Reshaping a minibinder for an amoebozoan FERM domain-containing protein

The target is a FERM domain-containing protein from Amoebozoa, possibly a single domain of it: MAALVLRIKFPPTYPLIYKTLRIDANLTVHEAVLFIAETLNIPNDAGIGLYLPDEKRWLDDNSLLNTYESLQDVEHIEYKSRTGGGSAPSTRNTSDSSSCCIIL

The starting binder is a helical miniprotein of 81 residues: GSSYSEEEIERMFIALDDIILAAIETGDEKGALRKFKEEYREYKNSPYLMYVLQQLLLNSPEYARYVKKFYREAEAAEAAN

Predicted structure:
């Protein structure tokens, strides 16, 4: 079974700075997020994804980890919310970029 | 405003994590301890070393045996100085 050893960086609101895990490379990105959250007993909000800082891109939730060959050489990936906080405004409504100051 | 650097913490974590990961794959505990002694010379005055060791300890049960050895080595080196 192929496994990736991934060094994962967490947001500053977490008690962890980094965590290194062996993750099944045959998982999708979404499944990897769930595995990380369950393994570390941390929140998994709907906006959580995996980010590649060296390529300045998000990994595709439906893609298998093994389709990203750079994951074998990357120094770390980031576990964080696409909405930039996770704990601040947790809005799932319509577009929030055009009404960024509205409380929902 | 702190004199400490997140970059120093990250660099130290990554260096020690790499040593432990290699040791887990090869089973070479003596090699891991030798490499830690080299890194300790670089980091012995850092206020972050104990914090980084604690973070590494939380990575997995496999890390614990290496981190405990590193901790004992750091304590022994501090006592000898």
């Amino acid at each position: 079974m192929a496994a990736l050893v991934l060094r994962i960086k967490f947001p500053p609101t977490y008690p962890l700075i980094y965590k290194t895990l062996r993750i099944d490379a045959n998982l999708t990105v979404h499944e990897a997020v769930l595995f990380i959250a369950e393994t570390l007993n941390i929140p998994n909000d709907a906006g959580i994804g995996l980010y590649l800082p060296d390529e300045k891109r998000w990994l595709d939730d439906n893609s298998l980890l093994n389709t990203y060959e750079s994951l074998q050489d990357v120094e770390h990936i980031e576990y964080k919310s696409r909405t930039g906080g996770g704990s601040a405004p947790s809005t799932r409504n319509t577009s929030d970029s055009s009404s960024c100051c509205i409380i929902l | 405003g702190s004199s400490y650097s997140e970059e120093e913490i990250e660099r130290m974590f990554i260096a020690l994590d790499d040593i432990i990961l290699a040791a887990i794959e090869t089973g070479d505990e003596k090699g891991a301890l030798r490499k830690f002694k080299e890194e300790y010379r670089e980091y012995k005055n850092s206020p972050y070393l104990m914090y980084v060791l604690q973070q590494l300890l939380l990575n997995s049960p496999e890390y614990a045996r290496y981190v405990k050895k590193f901790y004992r080595e750091a304590e022994a080196a501090e006592a000898a100085n």

The site comprises the target's strand residues V5, R7, Y18, K19, T20 and R22 and its loop residues P15, L16, I17, E75 and H76. The binder faces it mainly with helices 1 and 3. All structures and binding effects here come from computer modelling, not measurement. Each candidate carries substitutions in the binder and is compared with the parent sequence, the best design up to that point.

What happens with E25N+Q55E+N59D?

Prediction: The candidate scores far below the parent sequence and cannot be placed reliably on the target. In helix 3, the parent's N59 hydrogen-bonds to the target's K19 and the backbone of T20, while Q55 grazes the P15 to I17 loop. Binder E25 has no stable contact. Aspartate lacks asparagine's side-chain hydrogen-bond donor, a plausible problem, though the three effects cannot be separated.

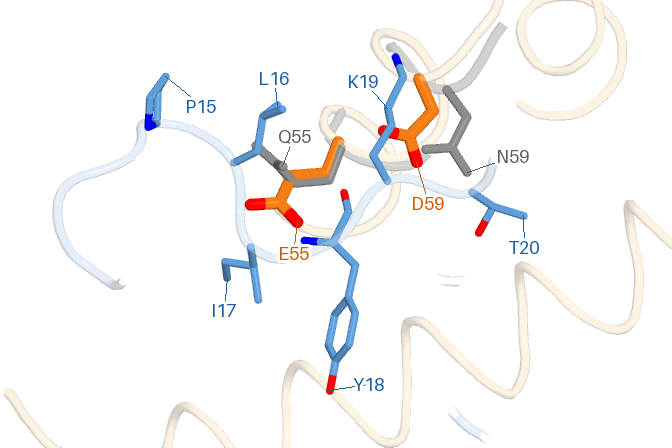
N59D and Q55E overlaid on the parent's pose near target P15 to T20, with old side chains gray, new ones orange and target residues blue. Here and below, any dashes link polar atoms that lie close in one sampled model; some don't hold up in repeat predictions, and the text doesn't count them.

How does N59I fare alone?

Prediction: It is expected to be severely damaging, leaving no dependable binding pose. Isoleucine cannot hydrogen-bond through its side chain, which suggests that the exposed backbone around target T20 needs a polar partner.

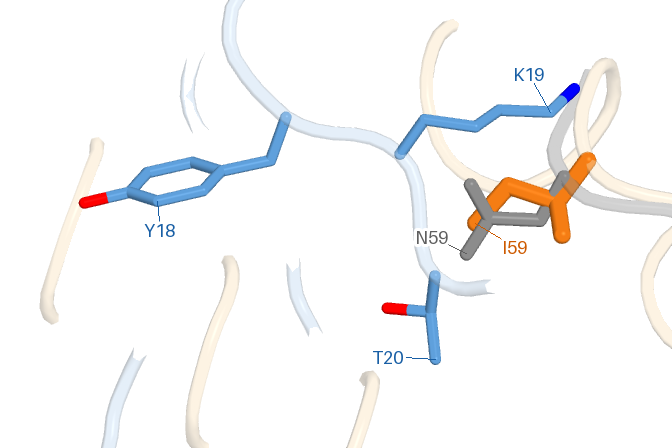
N59I overlaid on the parent's pose beside target Y18, K19 and T20.

What does I14W do in helix 1?

Prediction: The candidate comes out behind, and its placement is uncertain. Binder I14 rests against target R7 and E75, and tryptophan's double ring may be too bulky for that space.

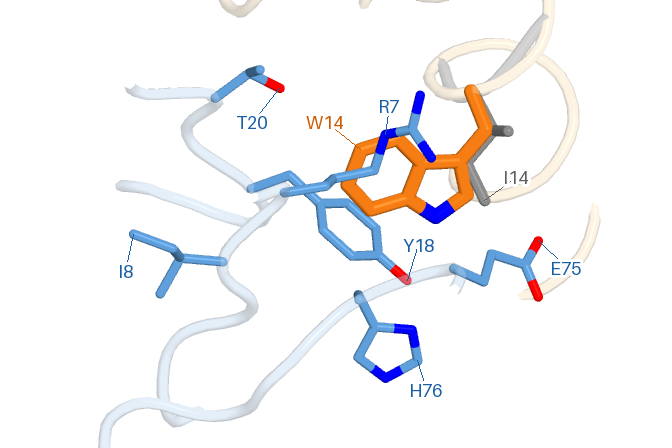
I14W overlaid on the parent's pose among target R7, Y18, E75 and H76.

What follows from D18R?

Prediction: The modelled interface deteriorates, with no convincing pose. Binder D18 forms a salt bridge with target R7, so reversing its charge probably turns attraction into repulsion.

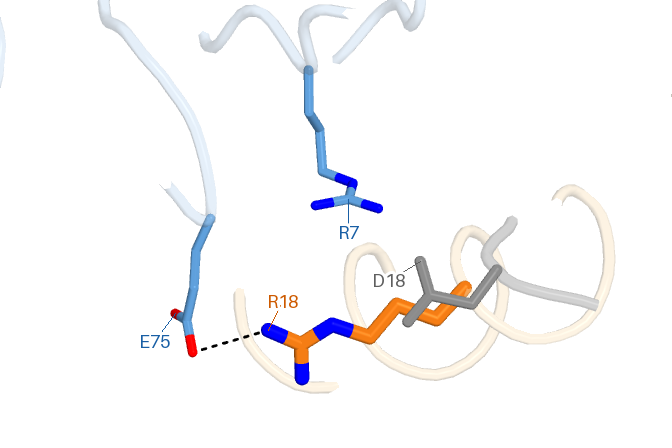
D18R with target R7 and E75.

How does M12I+I14F+L57A compare?

Prediction: It scores above the parent sequence and replaces it. Binder F14 keeps isoleucine's contacts with target R7 and E75 and also reaches Y18 and H76, so a single flat ring appears to fit here. Positions 12 and 57 make no lasting target contact before or after. Elsewhere, binder E6 gains a salt bridge to target K9, Q55 settles against I17 and hydrogen-bonds to its backbone, and N59 stops packing against T20. F14 is the likeliest contributor, but it is not tested alone.

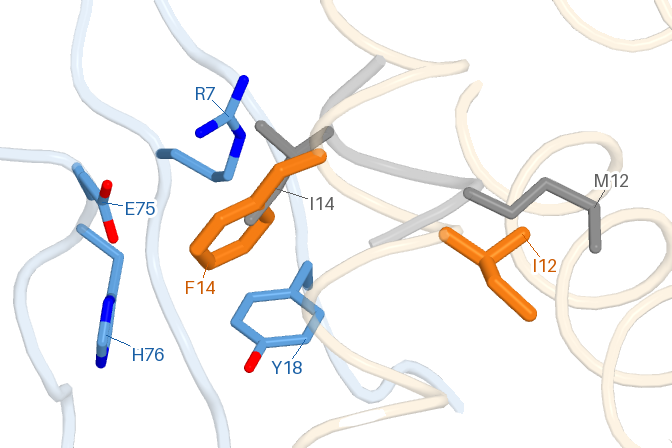
I14F and M12I with target R7, Y18, E75 and H76.

What is the effect of E10R+Y63W?

Prediction: The modelled interface improves greatly, and both substitutions are kept. Binder E10 hydrogen-bonds to target Y18 but lies close to the negative E75. R10 only brushes these residues, giving up the bond and removing the like-charge pairing. In helix 4, W63 lies against target T20, which tyrosine scarcely reached. Binder L21 also gains contact with target V5, while the E6 salt bridge disappears. Charge relief, added packing or both may account for the gain.

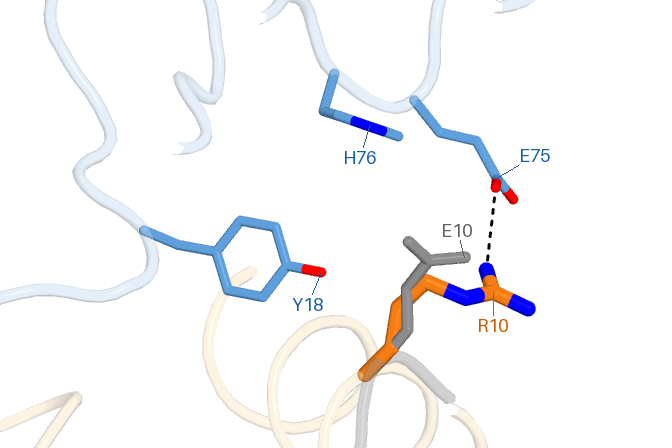
E10R with target Y18, E75 and H76.

Does Y48N make a difference?

Prediction: It is expected to be tolerated, scoring about level, and is not adopted. Neither side chain at this helix 3 position holds a contact with the target.

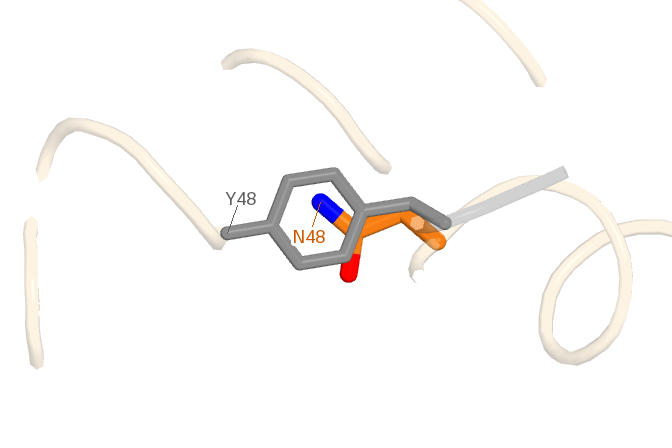
Y48N, with no target residue close enough to draw.

What about F13W+N59D?

Prediction: This candidate falls far behind and has no trustworthy pose. Binder F13 lies against target R7 and Y18, where tryptophan could be crowded. N59D again removes a donor facing the backbone of target T20. Either or both could be responsible.

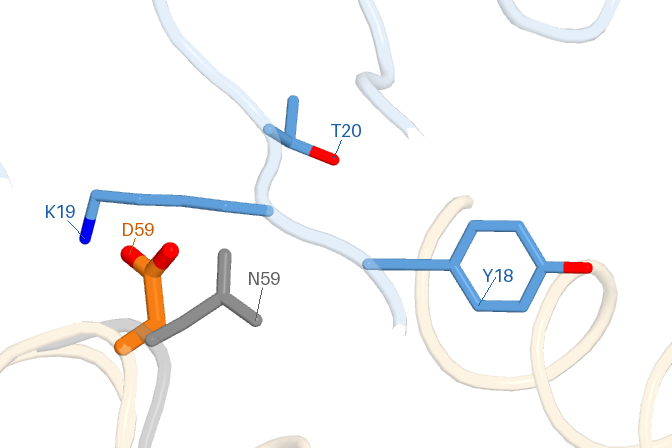
N59D overlaid on the parent's pose beside target Y18, K19 and T20.

How does Y51F turn out?

Prediction: Modelled binding is essentially unchanged, so the parent sequence stays. F51 sits against target I17, which the tyrosine only skims, and binder E6 regains its salt bridge to K9. However, binder Q55 loses its packing with I17, and these shifts may cancel.

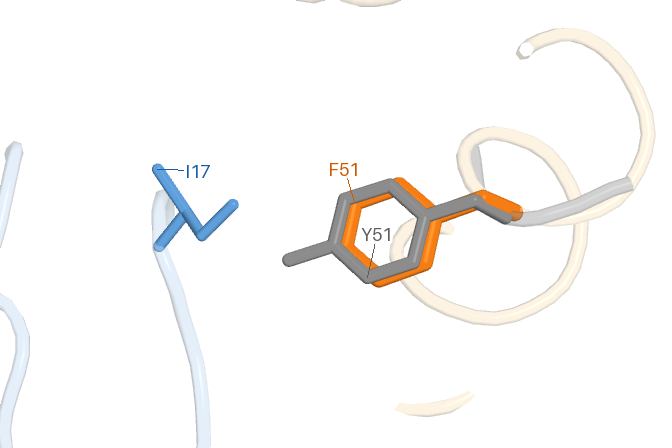
Y51F with target I17.

Where does F14L+D17Y land?

Prediction: It scores far below the parent sequence, without a well-defined pose. Leucine removes the ring that touches target R7, Y18, E75 and H76. Tyrosine removes the charge of binder D17, which pairs with target R7 and also hydrogen-bonds to T20. Both substitutions disturb the partners of R7, and their shares of the loss are unknown.

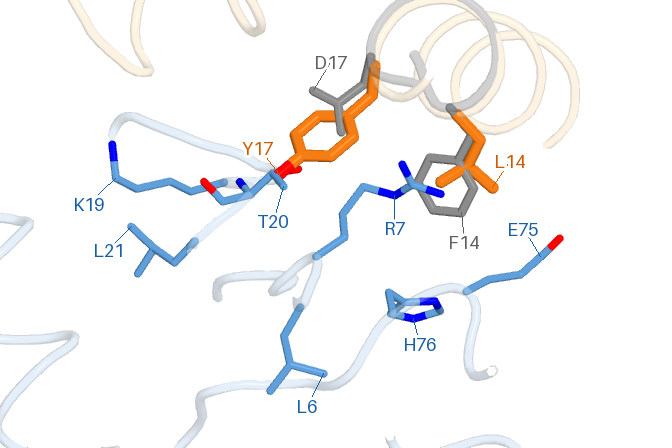
F14L and D17Y overlaid on the parent's pose near target R7, T20, E75 and H76.

What does L58K bring to helix 3?

Prediction: It is expected to be advantageous and joins the parent sequence. Like leucine, K58 packs against target L16, and it adds a hydrogen bond to the backbone of P15. Lysine seems suited to this loop because its hydrocarbon stem can pack while its amino tip reaches a carbonyl.

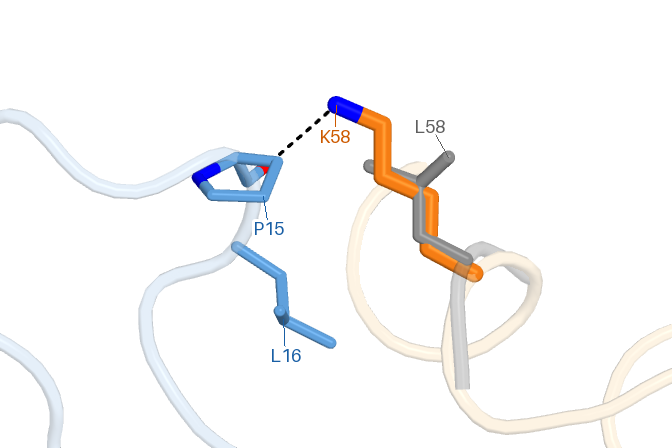
L58K with target P15 and L16.

What results from D18E+E25Q+K58R?

Prediction: The modelled interface deteriorates sharply, and no reliable pose emerges. Each substitution is chemically mild, but each alters a contact. D18E lengthens the partner of target R7, E25Q neutralizes a residue that now forms a salt bridge with target R22, and K58R enlarges the group meeting P15. Length and shape may matter alongside charge, although no substitution is isolated.

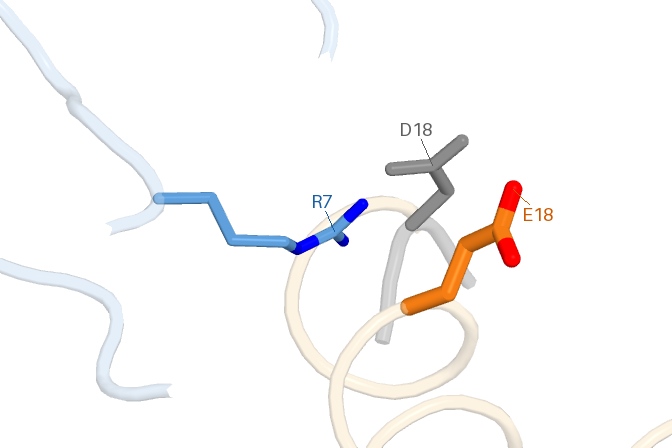
D18E with target R7.

How does R10I+Q55M+N59Q perform?

Prediction: The candidate is expected to bind much worse, and its position on the target is unresolved. Binder R10 has only a glancing contact with target Y18. Methionine cannot reproduce Q55's hydrogen bond to the backbone of target I17, and glutamine at 59 keeps the amide but may overshoot T20. Disrupted backbone bonding is a reasonable, unproven explanation.

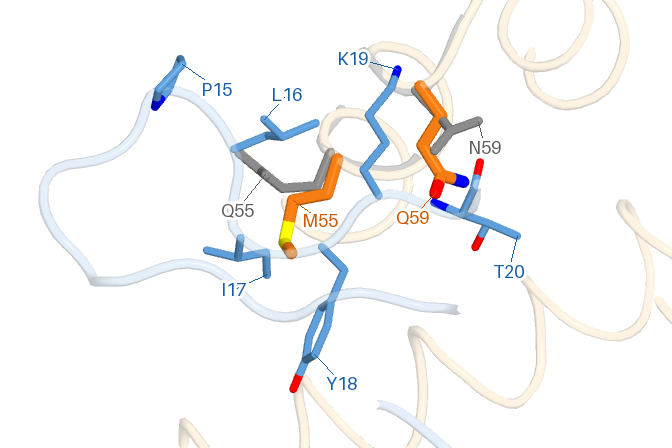
N59Q and Q55M overlaid on the parent's pose along target P15 to T20.

What happens with K69L in helix 4?

Prediction: It comes out far behind. Neither residue has a sustained target contact, and the only contact change is that binder L21 now packs against target T20. The contacts do not explain the loss.

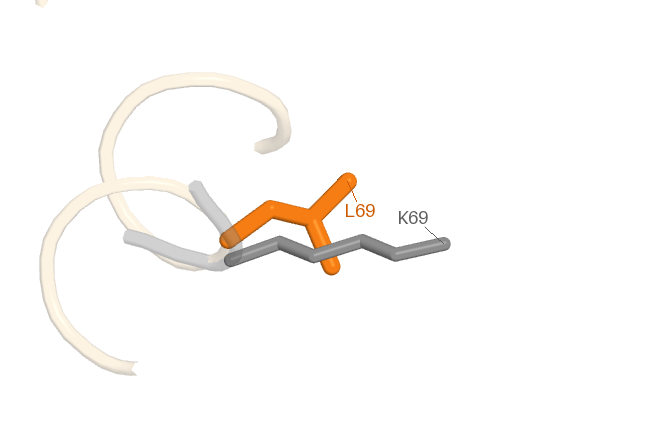
K69L, with the old binder overlaid on the new pose and no target residue close enough to draw.

What about K37I+E75A?

Prediction: The pair is expected to be strongly damaging, and the pose becomes unreliable. Binder K37 in helix 2 and binder E75 in helix 4 have no regular contact with the target. Losing two charges might affect the binder's own fold, but the interface offers no explanation.

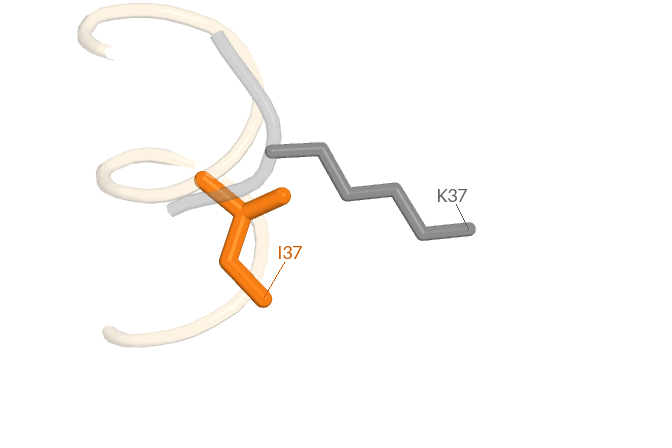
K37I overlaid on the parent's pose, with no target residue close enough to draw.

How does A23V fare in helix 1?

Prediction: It scores far below the parent sequence. Position 23 stays out of steady contact, yet binder K58 loses its hydrogen bond to target P15, while R10 gains packing with target Y18 and Y51 with I17. The branched valine may shift the helices, though these changes hardly establish why the drop is so large.

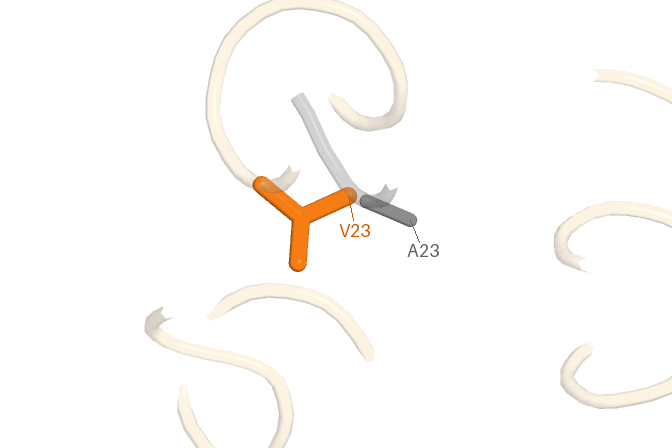
A23V, with no target residue close enough to draw.

The best design overall carries E10R+M12I+I14F+L57A+L58K+Y63W. It is predicted to bind far better than the starting binder, with a confidently modelled interface.

Its sequence is: GSSYSEEEIRRIFFALDDIILAAIETGDEKGALRKFKEEYREYKNSPYLMYVLQQLAKNSPEWARYVKKFYREAEAAEAAN

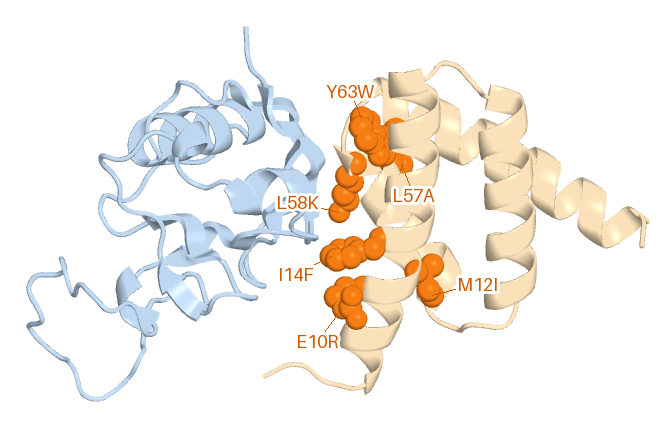
The whole final complex, with the target pale blue, the binder pale orange and side chains that differ from the start as orange spheres.

What does this target want from a binder?

On helix 1, the predictions favor aromatic and acidic side chains around target R7: phenylalanines at binder positions 13 and 14, which also cover target Y18, and aspartates at 17 and 18. Binder L21 supplies a hydrophobic contact with target V5, and E25 an acidic partner for R22.

On helix 3, they favor side chains that can both pack and hydrogen-bond to the target's backbone: Q55 at I17, K58 at P15 and L16, and N59 at K19 and T20. Every candidate that replaces N59 scores far lower, although only isoleucine is tested alone. Tryptophan at binder position 63, against target T20, and arginine in place of the acid at 10 are favored as a pair.

The predictions argue against tryptophan at 14, a positive charge at 18 and a hydrophobic residue at 59. Y48N and Y51F are tolerated, but a position without target contacts is not necessarily free to change, as the large predicted losses with A23V and K69L show.